The target is a bacterial GIY-YIG domain-containing protein.

Target sequence: MIACYILRCADLSYYVGSTRNLEHRLEQHASGMGSAYTAKRLPVELMWFAEFDRIDDAYLLEKRIQGWSRAKREALIAGRFNDLPALSRKKFPRAAG

Starting binder sequence: QSLKDLKKLSSEDFYKIFQKGLENLKKLIKAYKKAKKEKSKSVEEAKKKLEDRAKEYIDEFDEINKDVKNEDLEEYKLIYVLMVKTALQQ

All structures and binding effects described here are computed, and none has been measured.

With the binder's Tyr15 changed to Glu, predicted binding to the target is better. Tyr15, in helix 1, packs against the target's Pro85, whereas Glu forms a salt bridge with the target's Arg89. The binder's Gln19 also gains packing and a backbone hydrogen bond at target Asn82. These polar contacts probably outweigh the lost ring, and the variant becomes the baseline.

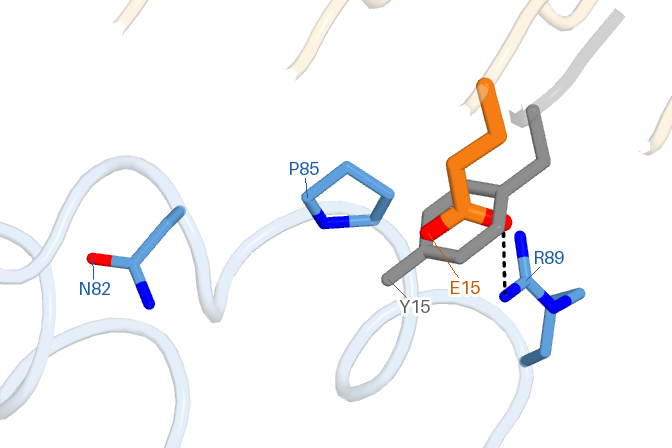
Tyr15 to Glu near target Asn82, Pro85 and Arg89, with the old side chain gray, the new one orange and target residues blue. These views use one predicted model apiece and draw its polar contacts as dashes; some don't hold up in repeat predictions, and the text doesn't count them.

The Leu78 to Tyr variant is predicted to be a weaker binder than the baseline. From helix 3, Leu78 rests against the target's Leu61 and Arg64, but Tyr touches only Arg64. A long, rigid ring may fit this spot less well than a compact aliphatic side chain, so Leu stays.

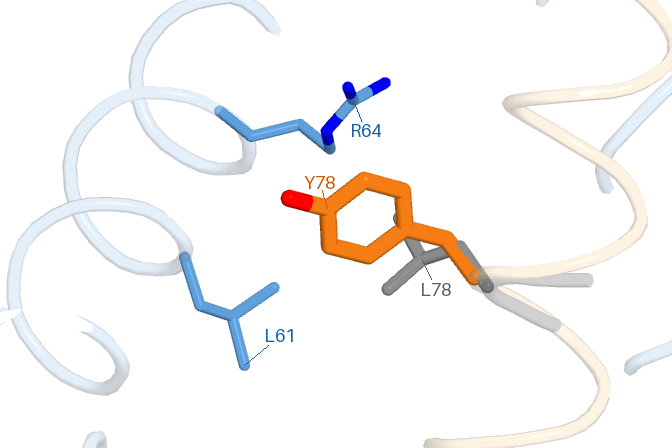
Leu78 to Tyr, with target Leu61 and Arg64.

Changing the binder's Leu82 to Tyr appears, in the model, to impair binding severely. Leu82, a turn further along helix 3, packs against the target's Trp48 and Leu61. The variant has no reliable docked structure from which to read new contacts, but this hydrophobic site may lack room for a larger ring with a polar tip. Leu82 is kept.

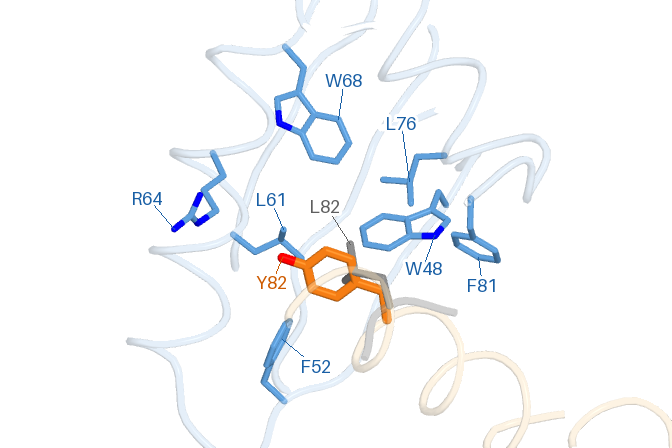
Leu82 to Tyr amid target Trp48, Phe52, Leu61, Arg64, Trp68, Leu76 and Phe81.

For the binder's Gln89 to Ser, the prediction is an improvement on the baseline. Near the end of helix 3, Gln89 packs on the target's Phe49 and Ala50 and hydrogen bonds to the backbone of Phe49 and Glu51. Ser keeps the packing and the Glu51 bond, while the binder's Gln90 takes over the Phe49 bond. The binder's Leu82 also gains contact with target Trp68 and Leu76, suggesting that the smaller residue lets the helix settle closer. The mutation joins Glu15 in the baseline.

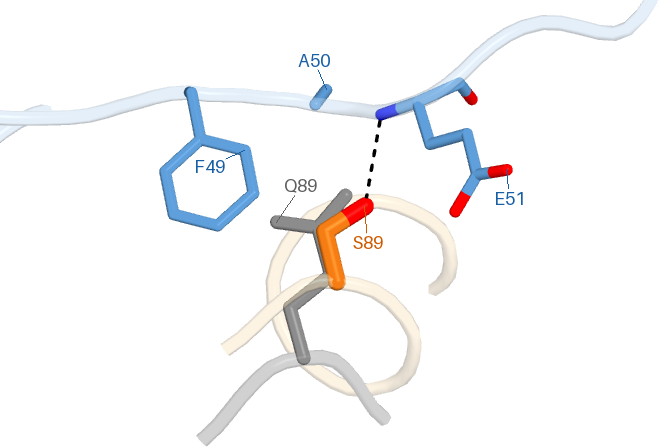
Gln89 to Ser beside target Phe49, Ala50 and Glu51.

Mutating Leu82 to Asp makes the binder's predicted binding far worse. Leu82 now contacts the target's Trp48, Leu61, Trp68 and Leu76, and with Asp the complex cannot be modelled with confidence. Burying a carboxylate among such nonpolar residues would cost it its surrounding water, a likely reason for the drop. The baseline is unchanged.

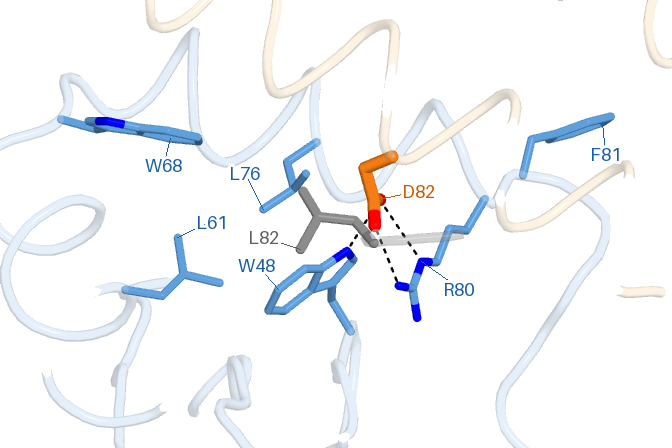
Leu82 to Asp amid target Trp48, Leu61, Trp68, Leu76, Arg80 and Phe81.

With the binder's Asp72 changed to Met, computed binding is essentially unaffected. Asp72, in helix 3, has no consistent target contact at this stage. Met reaches the target's Pro85, and the binder's Glu75 gains packing on target Ser88. Extra contacts do not always add up to a benefit, and the mutation is not adopted.

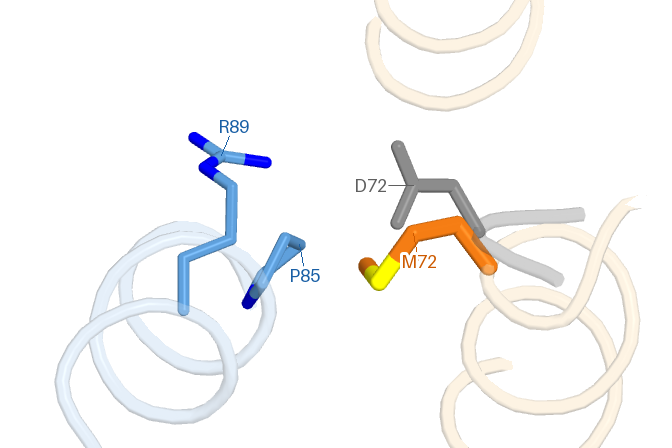
Asp72 to Met near target Pro85 and Arg89.

The Ser42 to Glu variant binds about as well as the baseline in the prediction. This position lies in the binder's helix 2, where neither side chain steadily touches the target. The added charge presumably faces solvent, and Ser is retained.

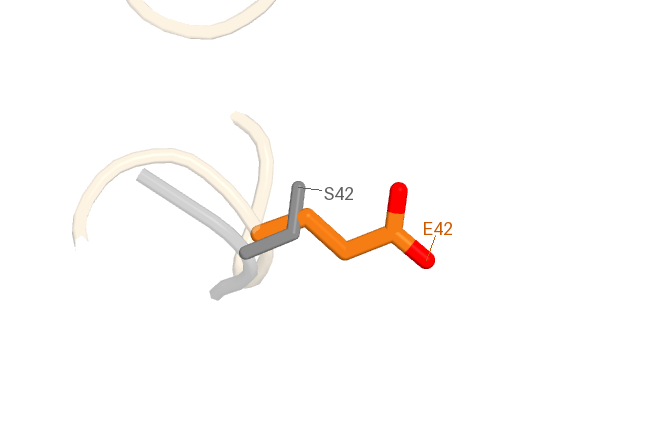
Ser42 to Glu, with no target residue close enough to draw.

Changing the binder's Glu75 to Lys is predicted to impair binding greatly. Glu75, in helix 3, forms a salt bridge with the target's Lys72 and a hydrogen bond with its Ser88. The variant yields no trustworthy binding arrangement. Reversing the charge probably turns attraction to target Lys72 into repulsion, so Glu stays.

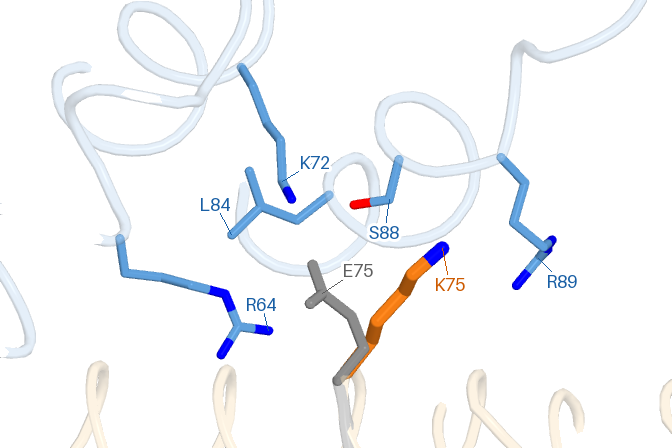
Glu75 to Lys, overlaid on the baseline's pose, with target Arg64, Lys72, Leu84, Ser88 and Arg89.

For the binder's Thr86 to Asp, the computed result is a step back from the baseline. Both side chains hydrogen bond to the target's Trp48 and pack on its Phe81, so the visible changes lie elsewhere in helix 3. The binder's Lys85 gains contact with target Ala50, but its Ser89 and Gln90 lose their bonds to the backbone of target Glu51 and Phe49. A charge beside these aromatic residues may displace the end of the helix. Thr is kept.

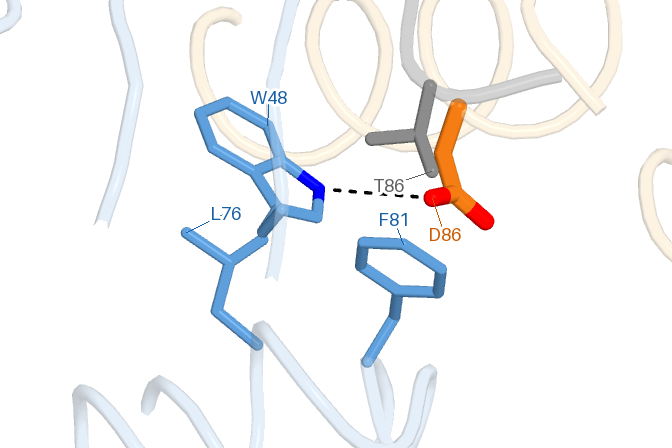
Thr86 to Asp, with target Trp48, Leu76 and Phe81.

Mutating Leu22 to Ile leaves the binder's predicted binding about the same. Leu22, in helix 1, packs against the target's Phe81 and Asn82, which Ile only grazes. Looser packing seems tolerable here with an equally nonpolar side chain, but it offers no gain and Leu remains.

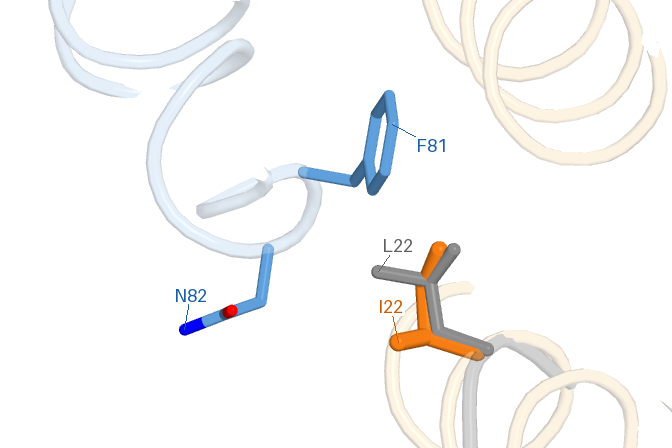
Leu22 to Ile beside target Phe81 and Asn82.

With the binder's Phe18 changed to Trp, modelled binding is worse. Phe18, in helix 1, lies against the target's Pro85. Trp keeps that contact and extends to target Asn82, but the binder's Gln19 loses its hydrogen bond to that residue's backbone. The larger ring may crowd out its neighbor's interaction, and the variant is set aside.

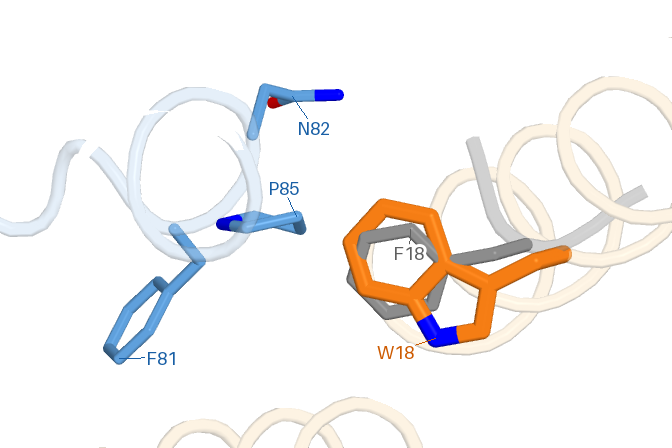
Phe18 to Trp, with target Phe81, Asn82 and Pro85.

The Leu82 to Arg variant is expected to be a far weaker binder than the baseline. Leu's packing on the target's Trp48, Leu61, Trp68 and Leu76 gives way to a complex too uncertain to interpret. Taken with Tyr and Asp, this suggests a pocket that needs a nonpolar side chain of about leucine's size. Leu82 again stays.

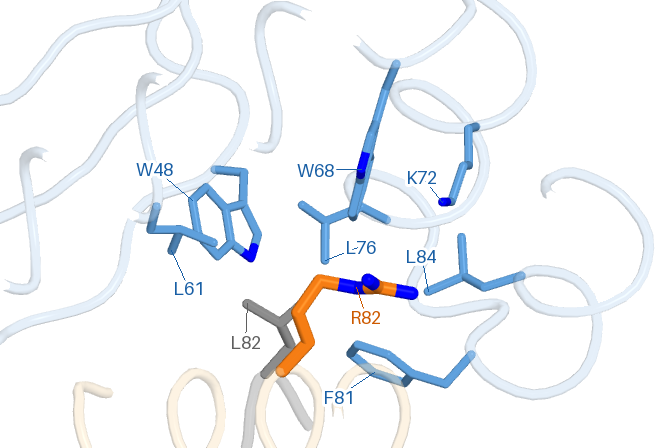
Leu82 to Arg, overlaid on the baseline's pose, with target Trp48, Leu61, Trp68, Lys72, Leu76, Phe81 and Leu84.

Changing the binder's Glu75 to Asp appears to impair predicted binding. Asp preserves the salt bridge with the target's Lys72 but loses the hydrogen bond to its Ser88, and the binder's Leu78 slips off target Arg64. The loss is smaller than with Lys, suggesting that negative charge matters most and that Glu's extra reach also helps. Glu is retained.

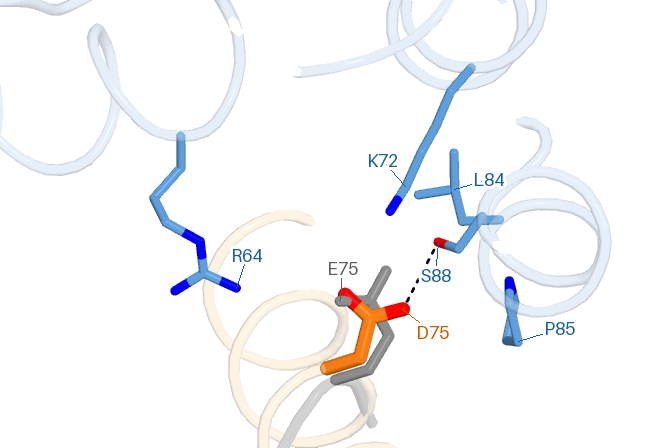
Glu75 to Asp, with target Arg64, Lys72, Leu84, Pro85 and Ser88.

For the binder's Lys7 to Pro, the prediction shows no real change from the baseline. Neither residue makes lasting contact with the target. Proline can disrupt a helix, but this early position in helix 1 is probably too remote from the interface to matter. The mutation is not carried forward.

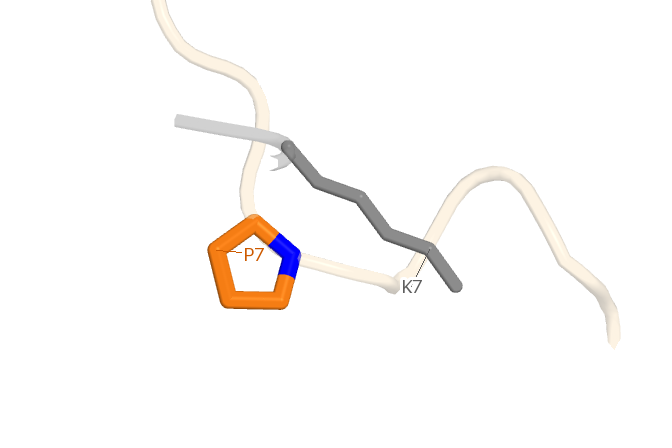
Lys7 to Pro, with no target residue near enough to show.

Mutating Met83 to Ile makes the binder bind better in the model. Both residues pack on the target's Phe81 from helix 3, and the variant adds a hydrogen bond from the binder's Glu23 to target Asn82. The contacts only partly explain the gain, though the less flexible Ile may steady the packing around Phe81. This variant becomes the baseline.

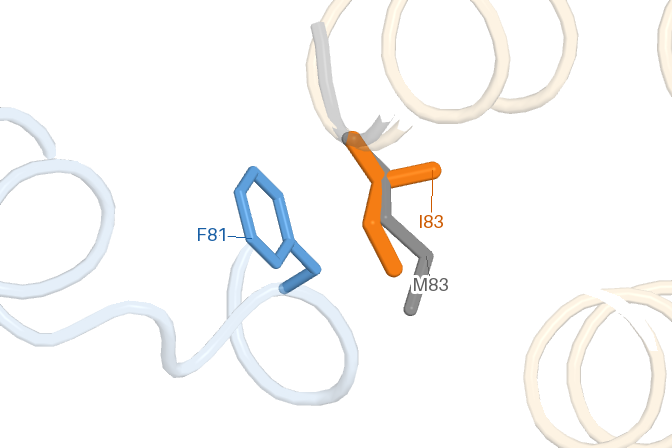
Met83 to Ile against target Phe81.

With the binder's Leu22 changed to Lys, predicted binding is far worse. Lys trades packing on the target's Phe81 and Asn82 for a hydrogen bond to Asn82, and the binder's Gln19 loses both its packing and its hydrogen bonds there. Since Ile is tolerated despite little contact, the likely problem is a charged group intruding on the arrangement around target Asn82. Leu22 stays.

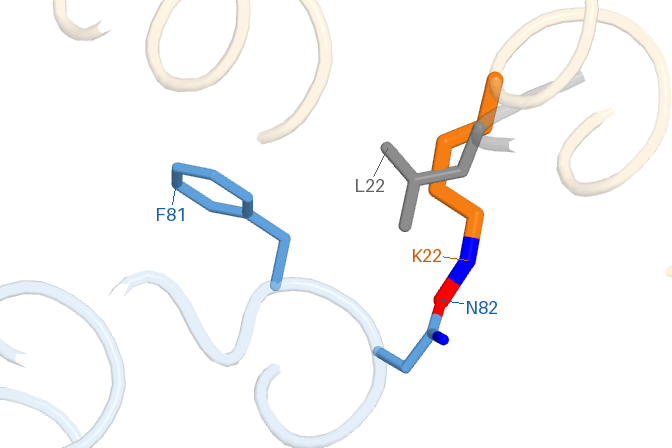
Leu22 to Lys beside target Phe81 and Asn82.

The best design combines Tyr15 to Glu, Gln89 to Ser and Met83 to Ile. It is predicted to bind far better than the starting binder, with a confidently modelled interface.

Final binder sequence: QSLKDLKKLSSEDFEKIFQKGLENLKKLIKAYKKAKKEKSKSVEEAKKKLEDRAKEYIDEFDEINKDVKNEDLEEYKLIYVLIVKTALSQ

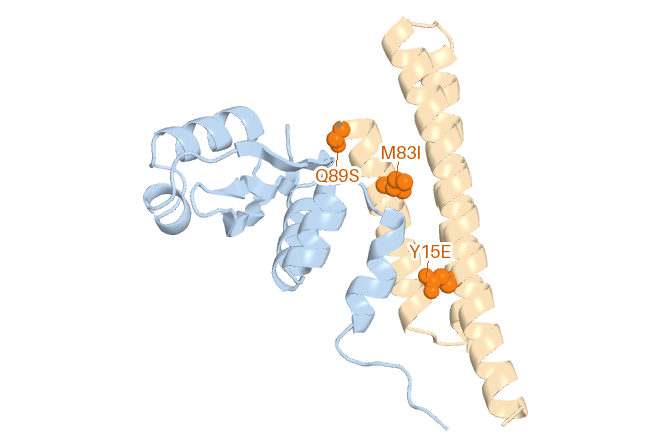
The whole final complex, with the target pale blue, the binder pale orange and the side chains that differ from the start as orange spheres.

For this target, the predictions favor a nonpolar core on the binder's helix 3. Leu82 fits against target Leu61, Trp68 and Phe81, while the binder's Ile79 and Ile83 also cover Phe81. Beside them, Leu is preferred to Tyr at binder position 78, and neutral Thr to Asp at 86. A small Ser at 89 suits the target strand, where it and the binder's Lys85 hydrogen bond to the backbone of Glu51.

Around that core, the predictions favor acidic side chains facing the target's basic ones. In the final model, the binder's Glu75 pairs with target Arg64 and Lys72, and its Glu15 and Asp72 pair with target Arg89. On helix 1, Phe18 covers target Pro85, position 22 suits Leu or Ile, and Gln19, Glu23 and Lys26 hydrogen bond to target Asn82. The changes to avoid in the binder are charge or a bulky polar ring at 82, a positive or shortened side chain at 75, Lys at 22 and a larger ring at 18.